# Mutations in a nanobody against a Micrococcales tetratricopeptide repeat protein

The starting design is a 124-residue nanobody (VHH) that lies across a largely helical face of its target, a tetratricopeptide repeat group 5 domain-containing protein from Micrococcales, possibly represented here by a single domain. All structures and binding effects are computed rather than measured, and may be mistaken.

Target sequence: MSEHDEWQAKIDAFWAEFDDSDADGCLRRMRALVAKRPAGDPEALAEWGGVHDSLGLEAEAVGPYRAALAAGLAPERAHQVTIQLASTLRNLGRTDEALELLDALDAPELA

Starting design: QVQLQESGGGLVQAGGSLRLSCAASGRTSRILIMGWFRQAPGKEREFVAAISVRKGTTYDADSVKGRFAISRDNAKNTVYLQMNSLKPEDTAVYYCAAAGAYKGPDDSFDYYYWGQGTQVTVSS

Computed backbone of the complex, before any changes:
């Protein structure tokens, strides 16, 4: 099993055990997982955005999500992160930014 | 990464019952919430019910409260929608949906995995 596959298994375990009642613990555990990836790794940035988003820290999720997309995610993951980012922006009152992201999507499955 | 497959739709008389199933496959560890939405012709997609995967908390739209119940089989990554006391206005395509970032149960905009839909038709 590659180092990437081992890392992904730990990410899967993190989400299977996710409990938002201990936000600081969730952030510490995800920070440790993200730290195992190279700087700027798009998958790690997406997970960092995702944990903030899932803890209700939506403003803090925007930067990591945008950085993940800019660094280049695989197409299916990029599509998912774009939708998550658009939802986050809408909840923050940044509706024009959310609509621009959704208008730019090529895939029709959510239209 | 995640595929959702609905089943159990069909034609039923008013007052009858149906049970919908939605099986999730693929990388399901990331799913935090699963739910059901429905869309009748010419109408917007409408929230029906949702369940928090870890906590088991259920949420129901007012229009179906007391008549529909969502549940989950933890061993199978499957959610069910038990629909009782069906009315003609329940006629719609029912969609299973899932999300990996929990923001609330009732806004379709917050869900990003969707099934193909299953038709439920309730005759008078």
């Amino acid at each position: 099993m590659s180092e990437h596959d081992e890392w992904q298994a730990k990410i899967d375990a993190f989400w299977a055990e996710f409990d938002d009642s201990d936000a600081d613990g969730c952030l510490r555990r995800m920070r440790a997982l993200v730290a195992k990836r190279p700087a700027g790794d798009p998958e790690a940035l997406a997970e960092w955005g995702g944990v903030h988003d899932s803890l209700g820290l939506e403003a803090e999720a925007v930067g990591p999500y945008r950085a993940a997309l800019a660094a280049g995610l695989a197409p299916e993951r990029a599509h998912q992160v774009t939708i998550q980012l658009a939802s986050t922006l809408r909840n923050l009152g940044r509706t024009d930014e959310a609509l621009e992201l959704l208008d730019a999507l090529d895939a029709p499955e959510l239209a | 990464q995640v595929q959702l497959q609905e089943s159990g739709g069909g034609l039923v008389q008013a007052g009858g019952s149906l049970r919908l199933s939605c099986a999730a496959s693929g990388r399901t560890s990331r799913i935090l919430i699963m739910g059901w939405f429905r869309q009748a012709p010419g109408k917007e997609r409408e929230f029906v019910a949702a369940i928090s995967v870890r906590k088991g908390t259920t949420y129901d739209a007012d229009s179906v409260k007391g008549r529909f119940a969502i549940s989950r089989d933890n061993a199978k990554n499957t959610v069910y929608l038990q629909m009782n006391s069906l009315k003609p206005e329940d006629t719609a395509v029912y969609y299973c949906a899932a999300a990996g970032a929990y923001k609330g149960p009732d806004d379709s905009f917050d869900y990003y995995y969707w099934g193909q839909g299953t038709q439920v038709t309730v005759s008078s």

Numbering is sequential along each chain and follows no antibody scheme. In the binder's CDR1, R27 and S29 engage target D12, R30 pairs with target E47, and L32 rests against target W15 and F18. CDR2 reaches the target around A16, F18 and D20. In CDR3, K103 and D107 form salt bridges with target D53 and R90 respectively, while F109, D110, Y112 and Y113 line the target helix that carries Q80, Q84 and S87. Each mutant is made from, and compared with, the best design so far, called the parent.

## F109L

The CDR3 mutation F109L is predicted to be neutral. Phenylalanine lies against target A86, S87, R90 and L102, whereas the smaller leucine keeps only R90 and L102. The ring's extra coverage seems to add little in this setting, and the starting design remains the parent.

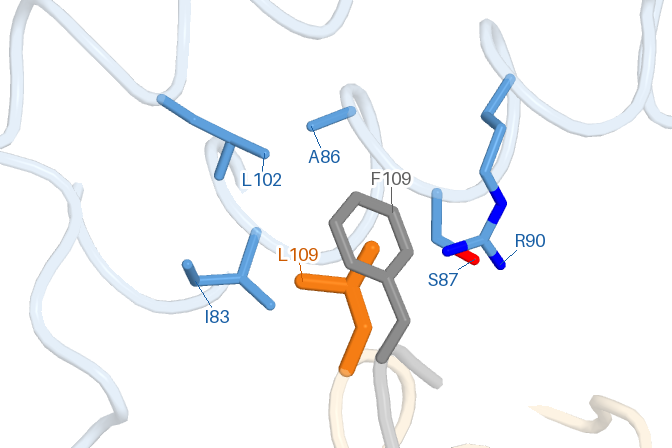
F109L, with the old side chain in gray, the new one in orange, and target I83, A86, S87, R90 and L102 in blue. Dashes in these pictures mark polar contacts in a single prediction; the text counts only contacts that most of the models share.

## S29G

With S29G in CDR1, the modelled interaction is essentially unchanged. Serine sits against target D12 and hydrogen bonds to it, while glycine only grazes target W15 and A16. That bond therefore appears dispensable, but the mutation is not adopted.

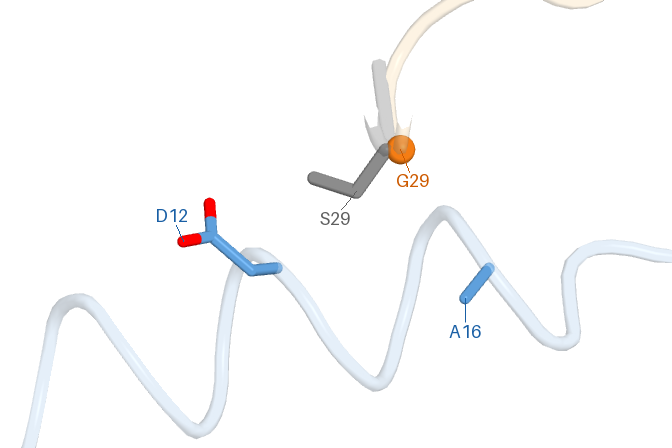
S29G beside target D12 and A16.

## L32F

L32F, also in CDR1, performs on a par with the parent in silico. Both side chains meet target W15 and F18, and binder Y112 loses its packing against target Q80. An added aromatic ring apparently offers this hydrophobic patch no net advantage, so leucine stays.

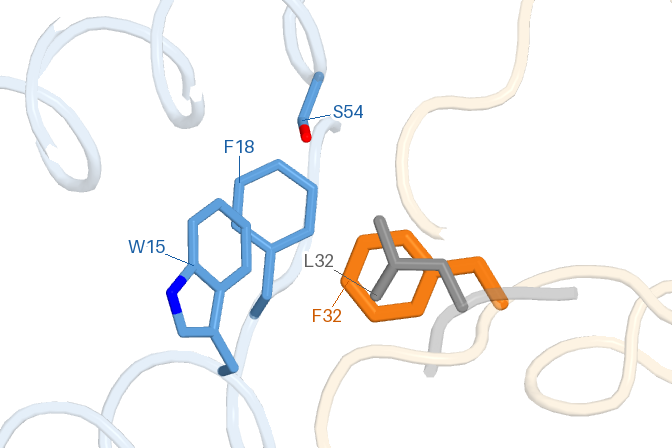
L32F with target W15, F18 and S54.

## K103H

The CDR3 mutant K103H outperforms the parent in silico. Lysine forms a salt bridge with target D53, touches S87, and hydrogen bonds to T88 and the Q84 backbone. Histidine instead hydrogen bonds to target D53 and S87 and nestles among E58, S87, T88 and N91. A flat, polar ring may fit here well enough to outweigh losing both the salt bridge and the backbone hydrogen bond from binder Q1 to target E76. K103H is carried forward.

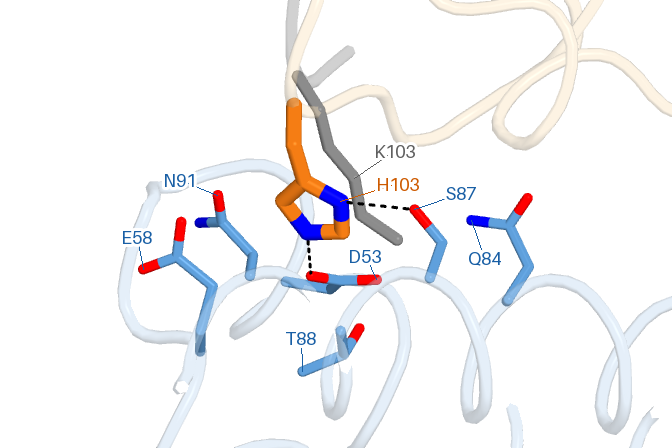
K103H among target D53, E58, Q84, S87, T88 and N91.

## D107N

D107N in CDR3 is predicted to be deleterious and is discarded. Aspartate forms a salt bridge with target R90, which asparagine scarcely reaches. Because the side chains are similar in size, the missing charge is the likely cause, and a new contact between binder H103 and target D53 does not compensate.

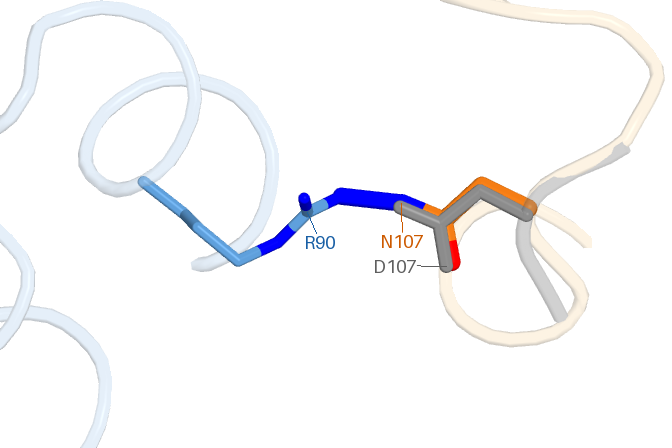
D107N beside target R90.

## H103N

With H103N in CDR3, the modelled interaction gets much weaker. The mutant cannot be placed reliably on the target, so its contacts are unknown. Asparagine is shorter than histidine or lysine and may be unable to span target D53, S87 and T88 as they both do. The parent keeps H103.

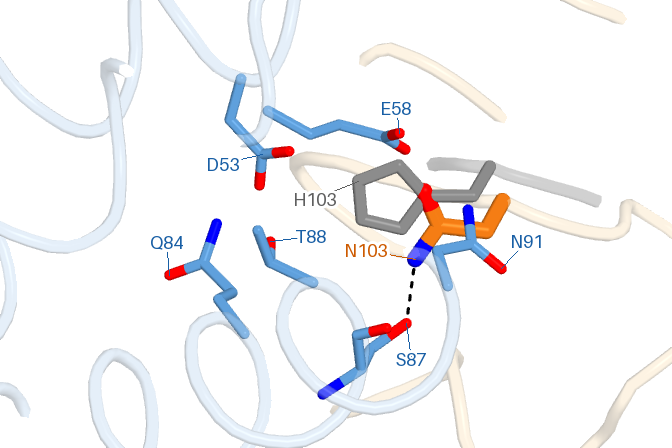
H103N with target D53, E58, Q84, S87, T88 and N91.

## R54I

The CDR2 mutant R54I underperforms in silico. Arginine donates a hydrogen bond to the backbone of target A16, whereas isoleucine, whose side chain has no donor, leans on target F18. Elsewhere, target R90 gains a salt bridge with binder D110 and loses its packing with binder F109. Hydrophobic contact seems a poor substitute for the backbone bond, and the mutation is dropped.

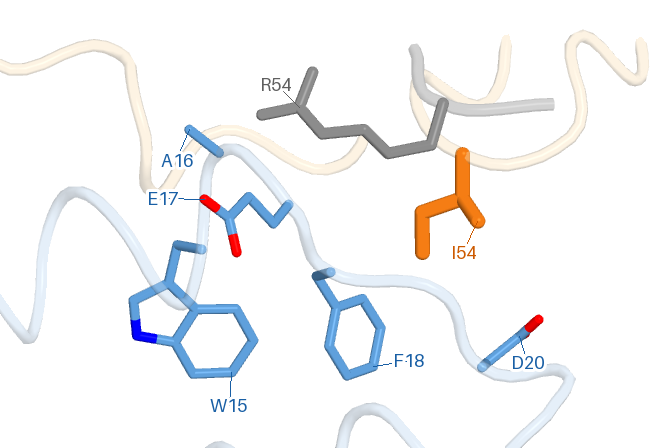
R54I near target W15, A16, E17, F18 and D20.

## G104N

G104N in CDR3 is predicted to be beneficial and enters the parent. Glycine has no persistent contact with the target, and asparagine only brushes target R90, so direct contact hardly explains the gain. Binder D110, however, acquires a salt bridge to that arginine. Replacing a flexible glycine may settle the loop, although the same bridge also appears in the unsuccessful R54I mutant.

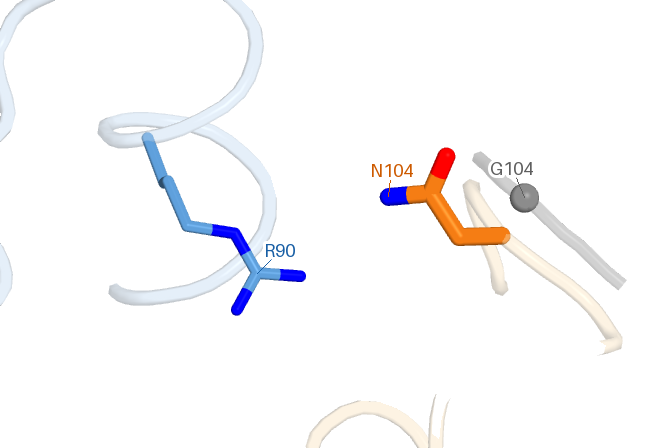
G104N near target R90.

## Y112N

Y112N in CDR3 underperforms by a wide margin in silico and is not retained. Tyrosine lies across target Q80, I83 and Q84 and hydrogen bonds to Q84, while asparagine makes only glancing contact with them. Losing the ring's broad surface probably dominates, despite new contacts from binder R54 to target E17 and F18 and from binder N104 to target N91.

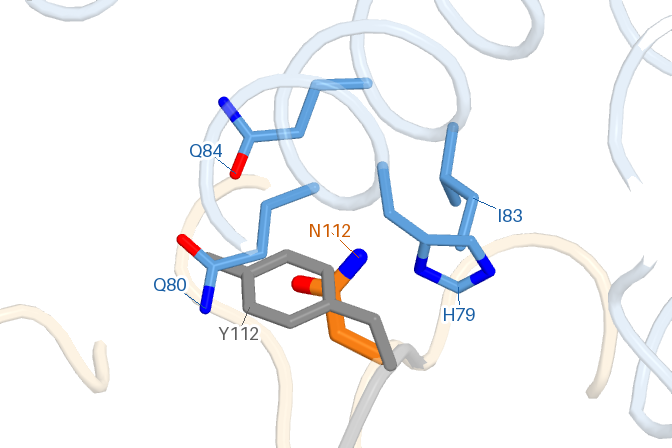
Y112N against target H79, Q80, I83 and Q84.

## R30T

The CDR1 mutation R30T is predicted to be strongly deleterious, and the parent is unchanged. Arginine rests on target W15 and pairs with E47, although it also lies near the positive charge of target R77. The threonine mutant yields no dependable binding arrangement, leaving it unclear whether the cause is lost contacts or the effect of a β-branched residue on the loop.

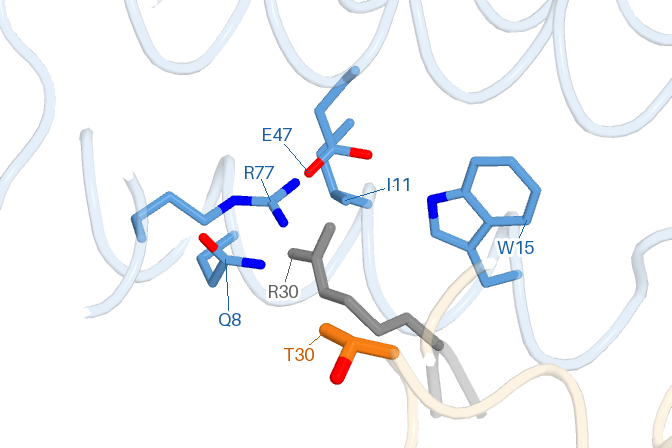
R30T with target Q8, I11, W15, E47 and R77.

## F109L with H103 and N104

In the current parent, F109L makes the modelled interaction stronger and is carried forward. Phenylalanine now touches target R90 and L102, and leucine only R90, so the contacts do not account for the improvement. Since the same mutation is neutral in the starting design, K103H and G104N may have changed what suits this part of CDR3.

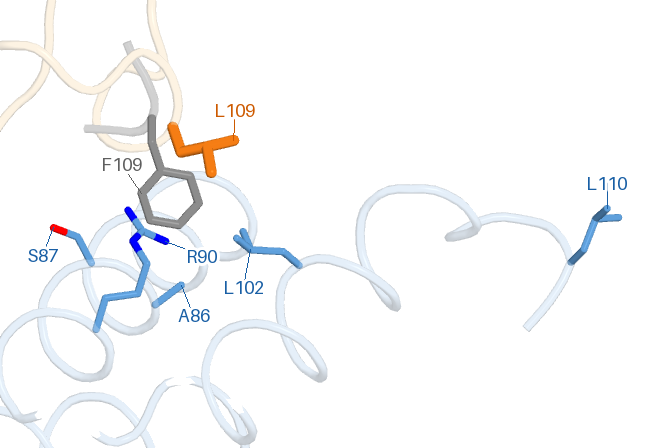
F109L with target A86, S87, R90, L102 and L110.

## Y112N with L109

Repeated in the new parent, Y112N is predicted to be strongly deleterious. Asparagine hydrogen bonds to the backbone of target Q80 but gives up tyrosine's coverage of Q80, I83 and Q84 and its bond to Q84. Contacts also shift around binder A101, H103 and N104. A small polar group again seems unable to replace the ring, and Y112 stays.

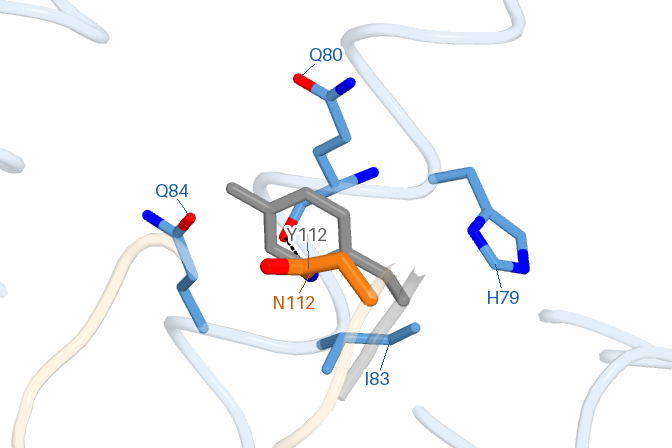
Y112N beside target H79, Q80, I83 and Q84.

## Y111H

The modelled interaction gets much weaker with Y111H in CDR3, which is rejected. Tyrosine only skims target I83 and histidine has no lasting contact, a difference too small to explain the result. Binder H103, however, loses its packing with target E58 and N91 while gaining contacts with D53 and S87. The tyrosine may thus support the shape of the loop.

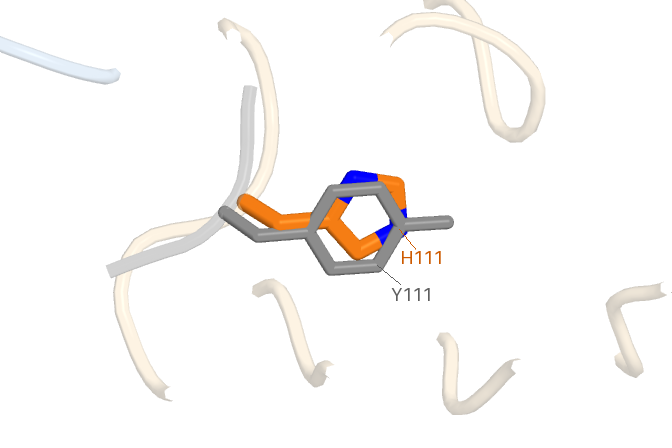
Y111H, with no target residue close enough to be drawn.

## A101S

A101S in CDR3 underperforms the parent in silico and is set aside. Alanine's methyl group fits against target D53, which serine hardly contacts. Binder H103 also loses its hold on target S87 and T88 while gaining packing against D53. The added hydroxyl may disturb a close fit shared with this nearby histidine.

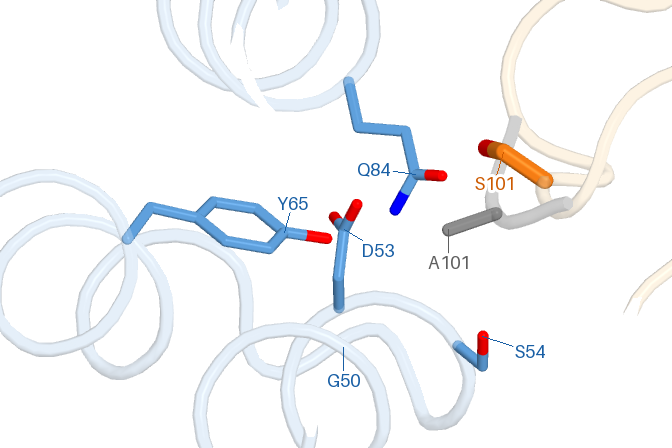
A101S among target G50, D53, S54, Y65 and Q84.

## S29D

In CDR1, S29D is predicted to be deleterious. Aspartate touches target D12 and A16, but replaces serine's hydrogen bond to D12 with a close approach of negative charges. Because glycine loses that bond without a penalty, repulsion is the more plausible cause. Serine is retained.

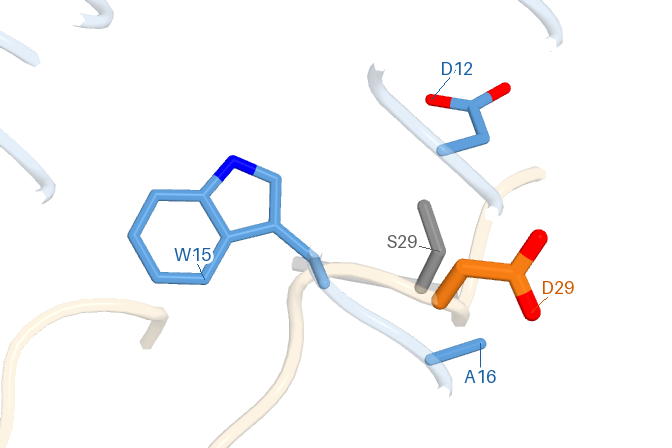
S29D beside target D12, W15 and A16.

## R54K

The CDR2 mutant R54K outperforms the parent in silico and takes its place. In this background, arginine contacts target F18, pairs with D20 and bonds to the backbone of target S54. Lysine instead hydrogen bonds to the backbone of target W15 and A16. Its compact charged tip may suit the carbonyls near the end of this helix, consistent with the poorer result for isoleucine.

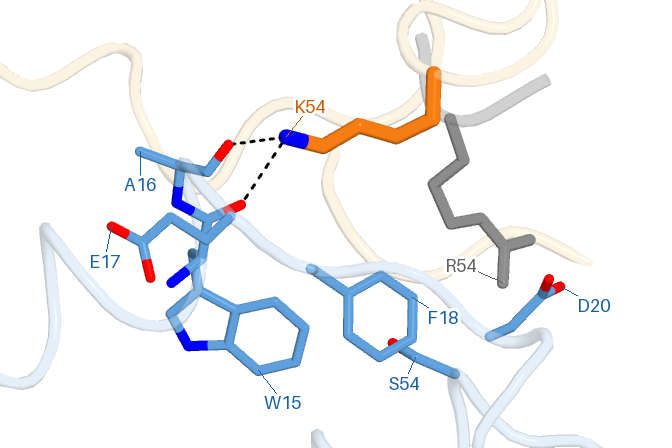
Binder R54K with target W15, A16, E17, F18, D20 and S54.

## R30G

R30G in CDR1 is predicted to be neutral and is not adopted. Glycine retains only a faint contact with target W15, giving up the salt bridge to E47 and the packing against R77. Binder K54 gains contact with target F18, and binder S29 loses its bond to target D12. Relief of repulsion from target R77 may offset the losses. The result suggests that the R30T penalty reflects threonine itself, although the parents differ.

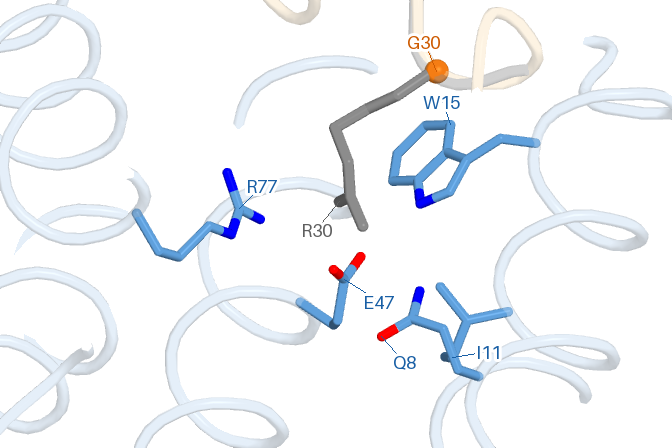
R30G with target Q8, I11, W15, E47 and R77.

## Y112I

With Y112I in CDR3, the modelled interaction gets weaker, so tyrosine remains. Isoleucine still covers target Q80, I83 and Q84 but lacks the hydrogen bond to Q84. The penalty is smaller than for asparagine in earlier parents, suggesting that tyrosine's bulk and its hydrogen bond both contribute.

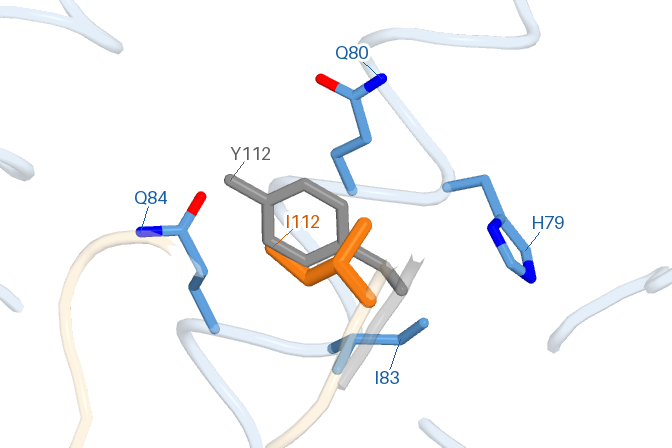
Y112I against target H79, Q80, I83 and Q84.

## R27W

The CDR1 mutant R27W underperforms in silico and is discarded. Arginine lies along target Q8 and D12, hydrogen bonding to the former and forming a salt bridge with the latter. Tryptophan finds no stable contact, and binder S29 also disengages from target D12. This polar, acidic edge appears to prefer a flexible cation to a bulky ring.

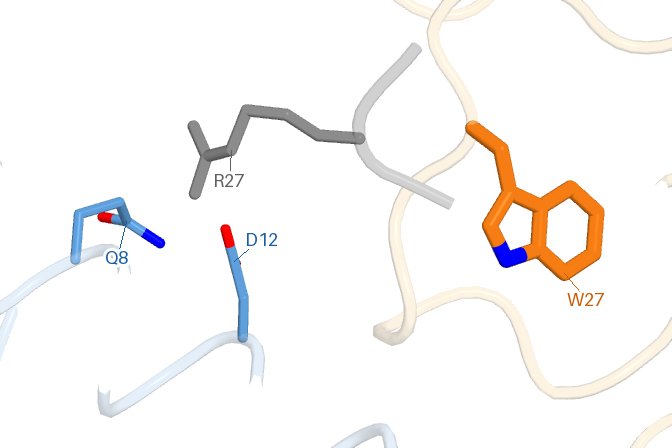
R27W near target Q8 and D12.

## K103H, G104N, F109L and R54K together

The best design carries K103H, G104N, F109L and R54K. It far outperforms the starting design in silico, and its interface is predicted with confidence.

Final design: QVQLQESGGGLVQAGGSLRLSCAASGRTSRILIMGWFRQAPGKEREFVAAISVKKGTTYDADSVKGRFAISRDNAKNTVYLQMNSLKPEDTAVYYCAAAGAYHNPDDSLDYYYWGQGTQVTVSS

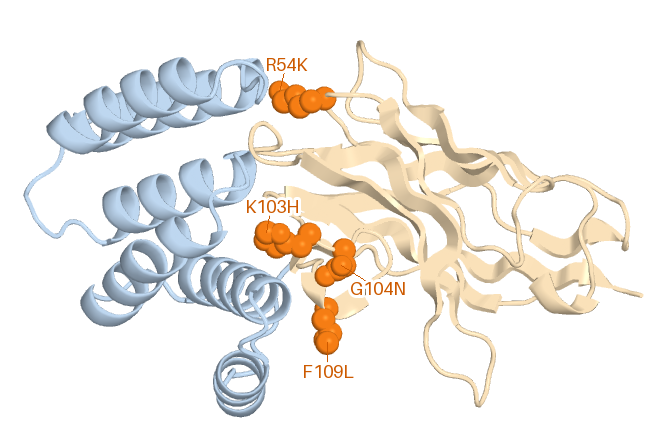
The final complex, with the target in pale blue, the binder in pale orange, and side chains that differ from the start as orange spheres.

## What the target wants from a binder

In CDR3, the predictions favor histidine at 103, a polar ring that hydrogen bonds to target D53 and fits against S87, T88 and N91. They also favor tyrosine at 112, which both covers the target helix and bonds to its Q84. Target R90 is met by the acidic binder residues D107 and D110, with leucine preferred at 109 once H103 and N104 are present. Binder A101, N104 and Y111 are favored despite modest direct contact, perhaps because they shape the loop.

In the other loops, the predictions favor arginine at 27 facing target Q8 and D12, and lysine at 54 facing the backbone of target W15 and A16. Binder position 32 accepts leucine or phenylalanine, and positions 29 and 30 each tolerate glycine.

The changes most strongly disfavored in the models are asparagine at binder position 103 or 112, histidine at 111 and threonine at 30. The predictions also argue against placing an acid beside target D12, neutralizing binder D107, adding a hydroxyl at 101, or trading the hydrogen-bonding side chains at 27, 54 and 112 for hydrophobic ones.